User: The target is a DUF1508 domain-containing protein from Sediminicola, possibly just one domain of it, and the binder is an antibody Fv.

Target: MIEIKKYNENVYRFRVTASTGHAILESIDFSNMEDIKNSVTELQASLNERKVFERRTDHSGKFIFQLKNKDGQLIGSSLPYSSEAGMENGIKNLKTYFDTISMFPEL

Starting binder: VH: DVQLQESGPSLVKPSQTLSLTCSVTGDSITSRAWSWIRKFPGNRLEYMGYVSSDGYTNYNPSLKSRISITRDTSKNQYYLDLNSVTTEDTATYYCANQRGEYWGQGTLVTVSA VL: DIVLTQSPATLSVTPGNSVSLSCRASQSVYRGLHWYQQKSHESPRLLIKAARFLESGIPSRFSGSGSGTDFTLSINSVETEDFGMYFCQQRFINPFTFGGGTKLEIK

The two are predicted to dock like this:
């Protein structure tokens, strides 16, 4: 599911969480709710494209993916995975989630 | 290349169940979400619902009591069942992937006594 | 349900001229709007995803713009193959409603 959180004045993020409650994706900072919803509706249309996922390792050697929009801008990052297979399963789960229709809670 | 083809009866009597099949080639039906859309006389399109890659369904609330979308992964087919039809269900029925990238040719179903 | 109002209902154009088609939503759908073309005796064809992203294989004379409630499909230098029906669809809230369509016809 998608959660939207306000952290302080003009700082909002969205998270995509698994049914187990752990985060799959944490977004960058957005200044308002409208920008989050515009970004998420655009992502829904583009997640089948290879180039929107950038696979990386963090400084401790853990696997992460970064999600970019079609303009190449960073939208969010995964939490670290201990294996490449775990990271790839996280990408698959994110794609499956965004194929669902009911996505946007209000604050 | 992904291709979809609708099949089923062209004439259904009121109060019966309308049952259609979508045959998918070029991809596994477990790799995508798949939907049904219908076009009424007068060019009005209605989104009916979908079945997800994981097998979950989501339906247009106006149809929720009458609609069922199912699939058979061994045949690479998915299905529409619409119960208790009336003449108002007369339409061209399309199968499509949920993202709208691939559509079948459409099949006209007439509901008439 | 979100109502999409397309205007004009019919648009007559001489090939070579440019046109714009309007879609207005009864509430904000952010960027969750697709455009389709449907010619006589054919199935719908996806043109534009998420208000602005051109679908693979669609000619570059097609473009889309807008967010929120007001959306535009533009066709630069209309070709004879472009005549037919055009529909918008919102993909923000189930049911994913369609507009009533605009018929593009030869002047």
């Amino acid at each position: 599911m998608i959660e939207i959180k306000k952290y302080n004045e003009n700082v909002y993020r969205f998270r995509v969480t698994a049914s187990t409650g752990h985060a799959i994706l944490e977004s960058i900072d957005f200044s308002n709710m409208e920008d989050i919803k515009n970004s998420v509706t655009e992502l829904q249309a583009s997640l089948n494209e290879r180039k929107v996922f950038e696979r990386r390792t963090d400084h401790s050697g853990k696997f992460i993916f970064q999600l970019k929009n079609k303009d190449g801008q960073l939208i969010g990052s995964s939490l670290p995975y201990s294996s490449e297979a775990g990271m790839e399963n996280g990408i698959k789960n994110l794609k499956t989630y965004f194929d669902t229709i009911s996505m946007f809670p209000e604050l | 290349d992904v291709q979809l083809q609708e099949s089923g009866p062209s004439l259904v009597k009121p109060s019966q169940t309308l049952s259609l099949t979508c045959s998918v080639t070029g991809d596994s039906i477990t790799s995508r979400a798949w939907s049904w859309i219908r076009k009424f006389p007068g060019n009005r399109l209605e989104y009916m619902g979908y079945v997800s890659s994981d097998g979950y369904t989501n339906y247009n609330p106006s149809l929720k009591s009458r609609i069922s979308i199912t699939r058979d992964t061994s045949k690479n087919q998915y299905y529409l069942d619409l119960n208790s039809v009336t003449t108002e269900d007369t339409a061209t029925y399309y199968c499509a992937n949920q993202r709208g990238e691939y559509w079948g040719q459409g099949t006209l179903v007439t509901v008439s006594a | 349900d979100i109502v999409l109002t397309q205007s004009p209902a019919t648009l007559s154009v001489t090939p070579g001229n440019s046109v714009s088609l309007s879609c207005r939503a009864s509430q904000s759908v952010y960027r969750g709007l697709h455009w389709y073309q449907q010619k006589s005796h054919e199935s719908p064809r996806l043109l534009i995803k998420a208000a602005r992203f051109l679908e693979s294989g669609i000619p570059s004379r097609f473009s889309g713009s807008g967010s929120g409630t007001d959306f535009t499909l533009s066709i630069n230098s209309v070709e004879t193959e472009d005549f037919g029906m055009y529909f918008c669809q919102q993909r923000f809230i189930n049911p994913f409603t369609f507009g009533g369509g605009t018929k593009l016809e030869i002047k």

What does the site look like?

Reply: It spans the target's helical stretches E34 to A45 and K92 to T100, plus loops holding N48, E49, K70, D71, S102 and F104. Numbering is sequential along each chain, not by an antibody scheme. All structures and binding effects here are computed estimates, not measurements. Each round is compared with the parent sequence, the best design so far.

User: Which direction does binding move with heavy-chain E101Y and light-chain R31H?

Reply: Sharply downward, by prediction, and no reliable pose emerges. Light-chain R31 forms a salt bridge with target E42 and lies against N38, while heavy-chain E101 only grazes target N48. Shorter, mostly neutral histidine probably cannot keep that bridge, though either change could be responsible.

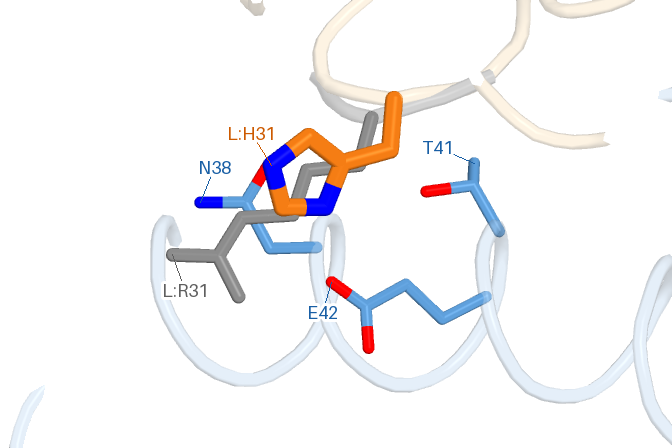
Light-chain R31H near target N38, T41 and E42, with the old side chain gray, the new one orange and the target blue. Dashes in these pictures mark polar contacts in a single prediction; only those that persist from model to model count as bonds in the text.

User: Can you tell me how binding shifts, if at all, with heavy-chain R99K and light-chain F53S, R91L and F92Y?

Reply: It is predicted to fall steeply, leaving no dependable pose. Heavy-chain R99 pairs with target D99, light-chain F53 rests on target E42 and K70, and light-chain F92 covers target T41 and F104. Light-chain R91 merely brushes target Q44. With so much disturbed, no single cause stands out.

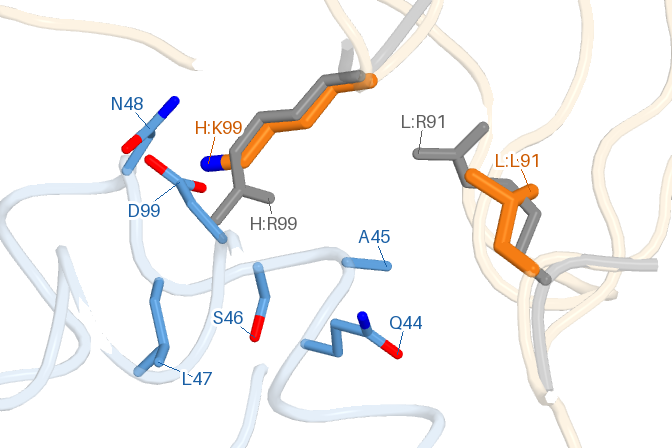
Heavy-chain R99K and light-chain R91L, overlaid on the parent's pose, near target Q44, A45, N48 and D99.

User: Summarise the consequence of heavy-chain N58Y and R99Q with light-chain R91V and N94L.

Reply: Greatly reduced predicted binding, with no trustworthy pose. Of these residues, only heavy-chain R99 has substantial contacts, including hydrogen bonds to the backbone of target Q44 and A45. That alone does not make it the culprit.

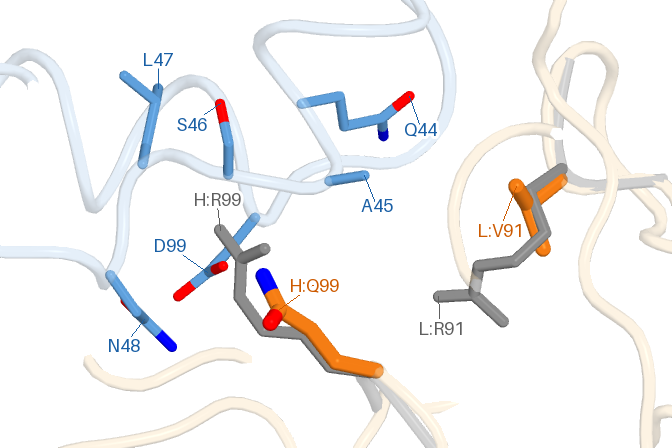
Heavy-chain R99Q and light-chain R91V, overlaid on the parent's pose, near target Q44, A45, N48 and D99.

User: Does heavy-chain D54T with light-chain Y30S, F53Y and F92M weaken or strengthen binding?

Reply: It weakens predicted binding greatly, and the pose is unresolved. Light-chain Y30 lies across target E34, K37 and N38, a span serine cannot cover. Losing that ring and the one at light-chain 92 may strip away packing, but neither change is isolated.

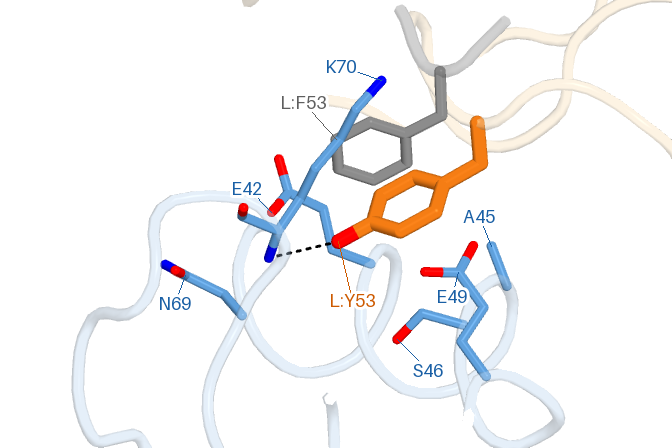
Light-chain F53Y near target E42, A45, E49 and K70.

User: Does heavy-chain R99Q alone strengthen or weaken the complex?

Reply: It strengthens the modelled complex and is carried forward. Glutamine gives up the salt bridge to target D99 but keeps a hydrogen bond to the Q44 backbone, and light-chain K49 now settles against target A45. A smaller, neutral donor seems to fit better, so the earlier loss involving R99Q likely comes from its companions.

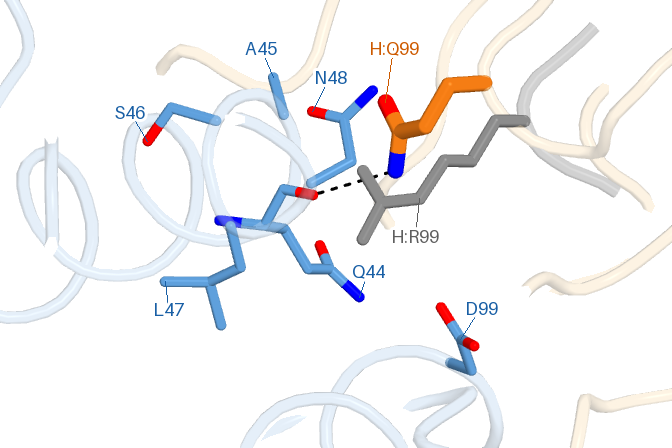
Heavy-chain R99Q near target Q44, A45, N48 and D99.

User: Claim: a variant with heavy-chain R32Q and light-chain N94Y binds about as well as the parent sequence. True or false?

Reply: False; it is predicted to bind better, and both changes stay. Each replaces a glancing contact. Heavy-chain Q32 hydrogen bonds to target N48, and light-chain Y94 lies against target S102, with a hydrogen bond between their backbones. Heavy-chain Q98 also reaches the backbone of target D99. The credit cannot be divided.

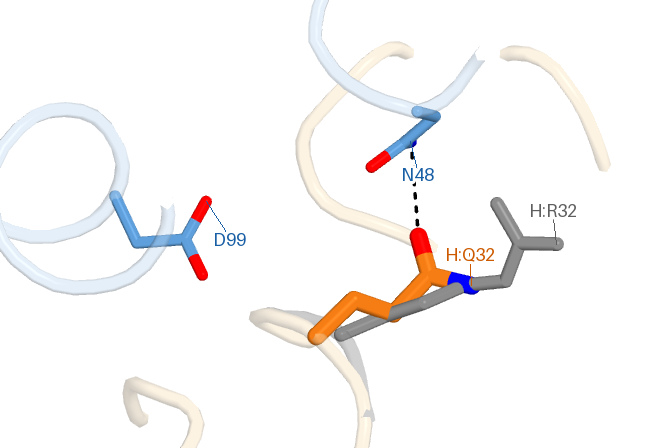
Heavy-chain R32Q near target N48 and D99.

User: Which way does binding move with light-chain R52K?

Reply: Far downward, in the prediction. Arginine bridges both E42 and D71 on the target, whereas lysine holds only E42. The charge is the same, so arginine's reach and broad guanidinium group appear to matter.

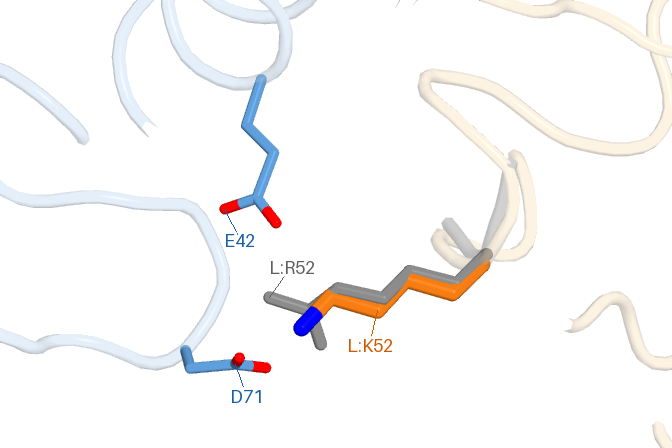
Light-chain R52K near target E42 and D71.

User: How does binding shift, if at all, with heavy-chain S53G and Q98N?

Reply: Predicted binding barely shifts, so the parent sequence stands. Glycine drops serine's hydrogen bond to target T96, while asparagine keeps the one to the D99 backbone. Heavy-chain A33 and Q99 gain hydrogen bonds to target D99, perhaps offsetting some lost packing.

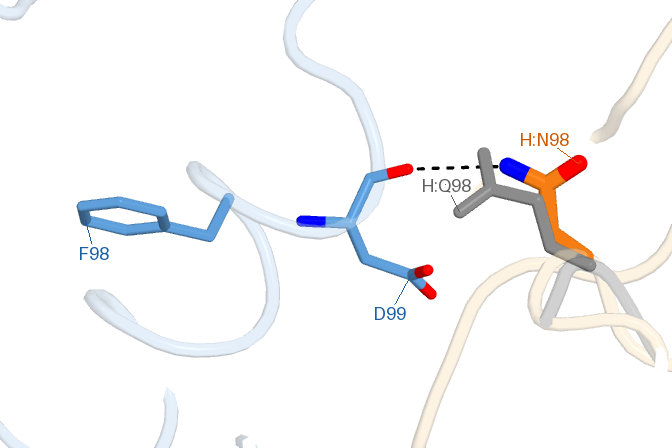
Heavy-chain Q98N near target F98 and D99.

User: Sum up the effect of heavy-chain Y50L.

Reply: Essentially unaltered predicted binding, and the change is not kept. Tyrosine lies against target T100 and hydrogen bonds to the backbone there and at D99; leucine only skims D99. Those contacts look useful but seem dispensable here.

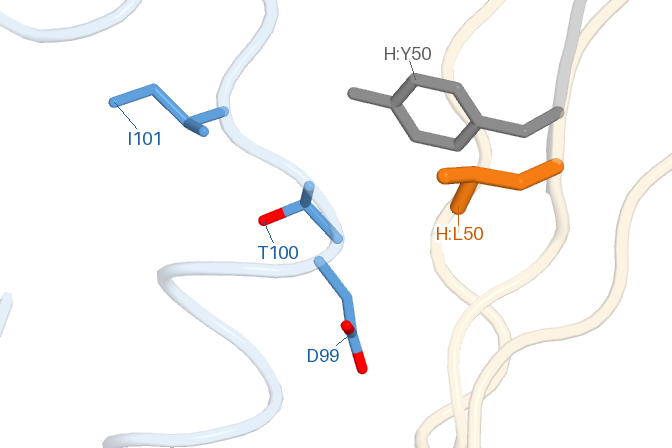
Heavy-chain Y50L near target D99, T100 and I101.

User: Does light-chain R91V weaken or strengthen binding?

Reply: It weakens it drastically in the model, with no credible pose. The arginine scarcely meets target Q44, so its contacts don't explain this. Still, the change may account for the earlier loss in which it accompanies heavy-chain R99Q.

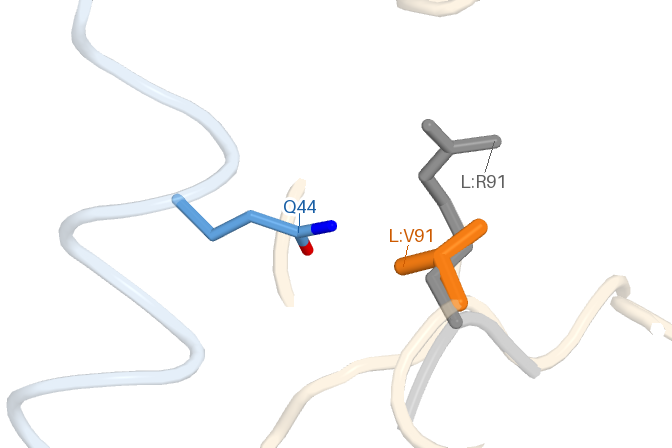
Light-chain R91V, overlaid on the parent's pose, near target Q44.

User: Do heavy-chain S53R and Q99N with light-chain Y30R and F92R strengthen or weaken the complex?

Reply: They are predicted to weaken it severely, and no clear pose forms. Charged, flexible arginines replace the rings lying on target N38 and F104, and heavy-chain N99 may be too short to reach the target's Q44 backbone. Any of the changes could contribute.

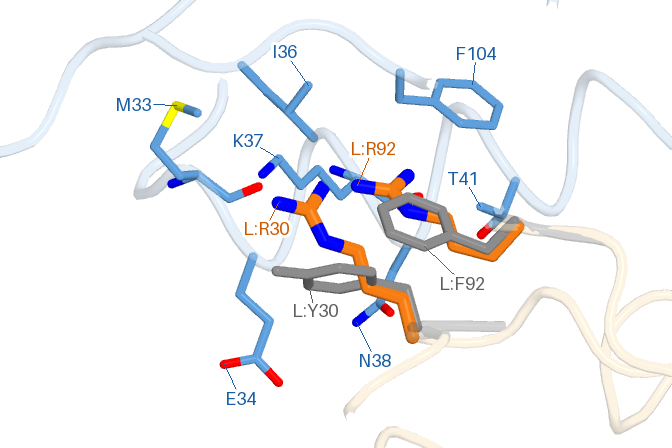
Light-chain F92R and Y30R, overlaid on the parent's pose, near target E34, K37, N38, T41 and F104.

User: Claim: heavy-chain S53G, N58F and Q98N with light-chain F96K leave binding about equal. True or false?

Reply: False; predicted binding improves, and all four are carried forward. Heavy-chain N98 and Q99 both hydrogen bond to target D99, the glutamine also meets target L47, and light-chain K49 pairs with target E49. Since S53G and Q98N together are neutral earlier, N58F or F96K presumably contributes. Neither new side chain touches the target steadily, so the effect may be indirect.

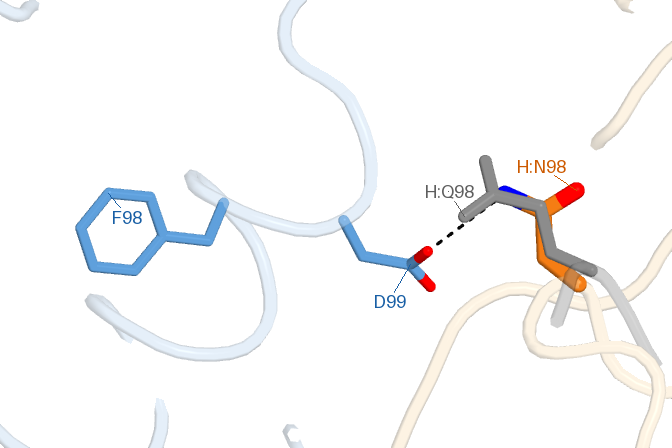
Heavy-chain Q98N near target F98 and D99.

User: Where does binding go with heavy-chain A33K and Q99F plus light-chain R31K and L54Y?

Reply: Steeply downward, as modelled. Heavy-chain K33 gains a salt bridge to target D99, but heavy-chain F99 cannot keep glutamine's hydrogen bonds to target Q44 and D99. Light-chain K31 also loses the bridge to target E42. The new ion pair apparently fails to compensate.

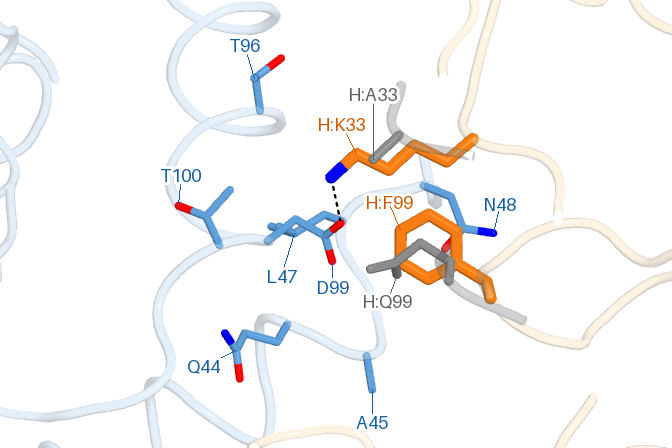
Heavy-chain Q99F and A33K near target Q44, L47, N48 and D99.

User: Can you say how binding shifts with heavy-chain N98F and light-chain A50L, F92I and Y94W?

Reply: It shifts far downward in the prediction, without a settled pose. Phenylalanine cannot replace heavy-chain N98's hydrogen bond to target D99. Extra bulk might also crowd target E42 at light-chain 50, or target T100 to S102 at light-chain 94.

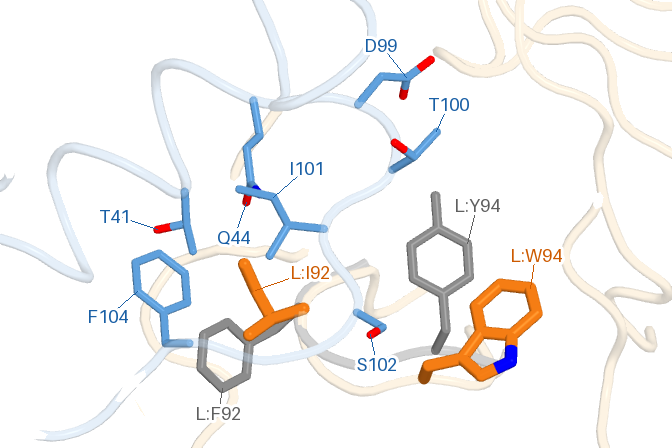
Light-chain Y94W and F92I, overlaid on the parent's pose, near target T41, D99, S102 and F104.

User: Summarise what light-chain I93L and Y94F do to binding.

Reply: Much reduced predicted binding. Tyrosine hydrogen bonds to the target's D99 backbone and lies along T100, I101 and S102, while phenylalanine makes no lasting contact. Light-chain R91 also loses a hydrogen bond to target Q44. Light-chain 93 stays peripheral, but its change could still reshape the loop.

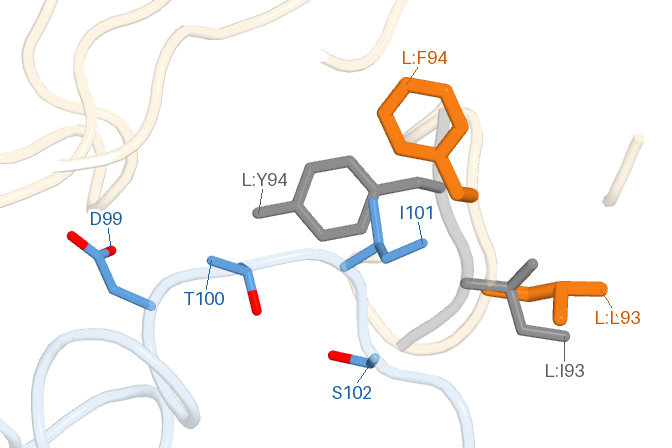
Light-chain Y94F and I93L near target D99, T100, I101 and S102.

User: Does heavy-chain Q99R with light-chain K49F, F53E and L54E weaken or strengthen binding?

Reply: It weakens computed binding greatly. Light-chain F49 forfeits the salt bridge to target E49. Light-chain E53 pairs with target K70 but sits near the like-charged E42, and light-chain R52 loses target D71. Added acid probably suits this patch poorly, and heavy-chain Q99R also reverses an earlier gain.

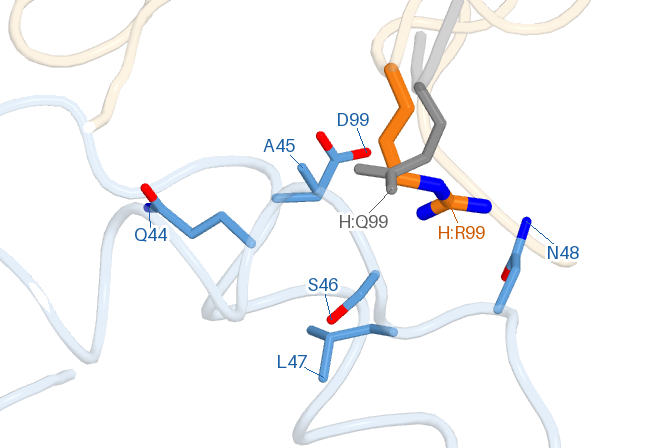
Heavy-chain Q99R near target Q44, N48 and D99.

User: Does light-chain Y94V strengthen or weaken the complex?

Reply: Neither, by prediction, so tyrosine stays. Valine loses the hydrogen bond to target D99 but still lies against T100 and S102, and its backbone bonds to that of target I101. The missing hydroxyl alone therefore seems unlikely to explain the result with phenylalanine; staying in contact with this loop may matter more.

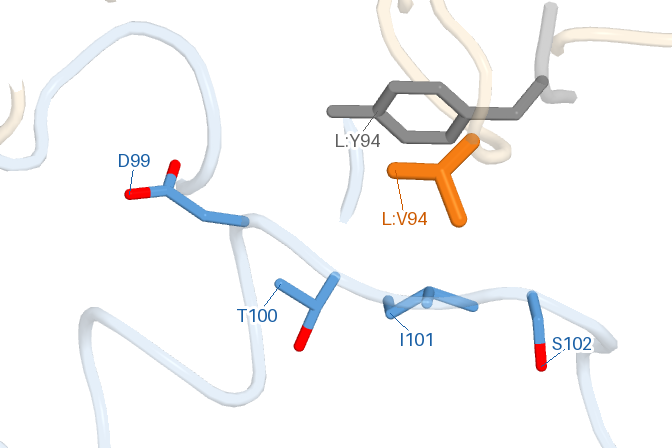
Light-chain Y94V near target D99, T100, I101 and S102.

User: Claim: the light-chain A50N variant and the parent sequence bind about equally. True or false?

Reply: False; the variant is predicted to bind far worse and has no convincing pose. Alanine sits against target E42, probably leaving little room for more. That would also fit the earlier variant containing leucine here.

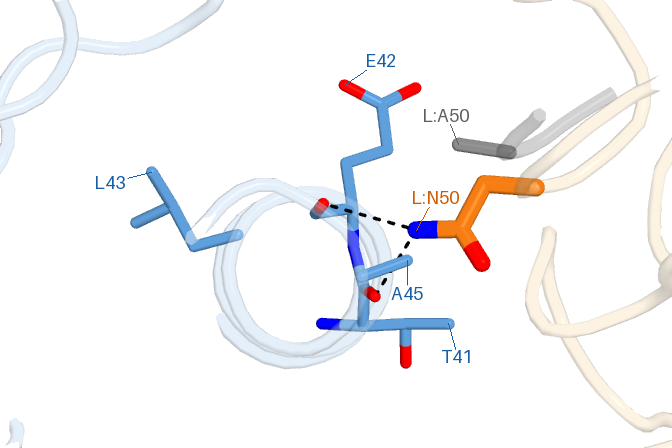
Light-chain A50N near target T41, E42, L43 and A45.

User: Which design comes out best overall?

Reply: The one carrying heavy-chain R32Q, S53G, N58F, Q98N and R99Q with light-chain N94Y and F96K. It is predicted to bind far better than the start, with a confidently modelled interface.

Final binder: VH: DVQLQESGPSLVKPSQTLSLTCSVTGDSITSQAWSWIRKFPGNRLEYMGYVSGDGYTFYNPSLKSRISITRDTSKNQYYLDLNSVTTEDTATYYCANNQGEYWGQGTLVTVSA VL: DIVLTQSPATLSVTPGNSVSLSCRASQSVYRGLHWYQQKSHESPRLLIKAARFLESGIPSRFSGSGSGTDFTLSINSVETEDFGMYFCQQRFIYPKTFGGGTKLEIK

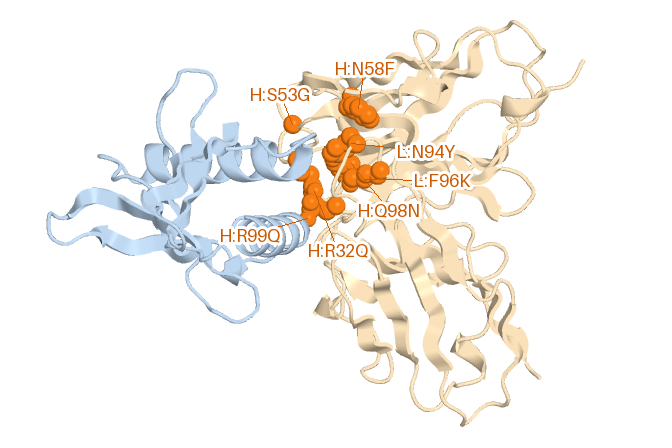
The final complex, with the target pale blue, the binder pale orange and side chains that differ from the start as orange spheres.

User: What does this target want from a binder?

Reply: Around target E42, the predictions favor arginine at light-chain 52, which also reaches target D71, and small alanine at light-chain 50. They favor keeping light-chain R91, which in the final model bonds to target Q44 and D99. At heavy-chain 99, glutamine is preferred over arginine.

Grouped changes give weaker support for amides at heavy-chain 32 and 98, facing target N48 and D99, for light-chain R31 and K49 against target E42 and E49, and for rings at light-chain 30, 53 and 92. Light-chain 94 accepts tyrosine or valine along target T100 to S102, and heavy-chain 50 tolerates leucine.

The predictions argue against lysine at light-chain 52, valine at light-chain 91 and a larger residue at light-chain 50. More tentatively, they disfavor acid near target E42 and aromatic replacements for the amides around target D99.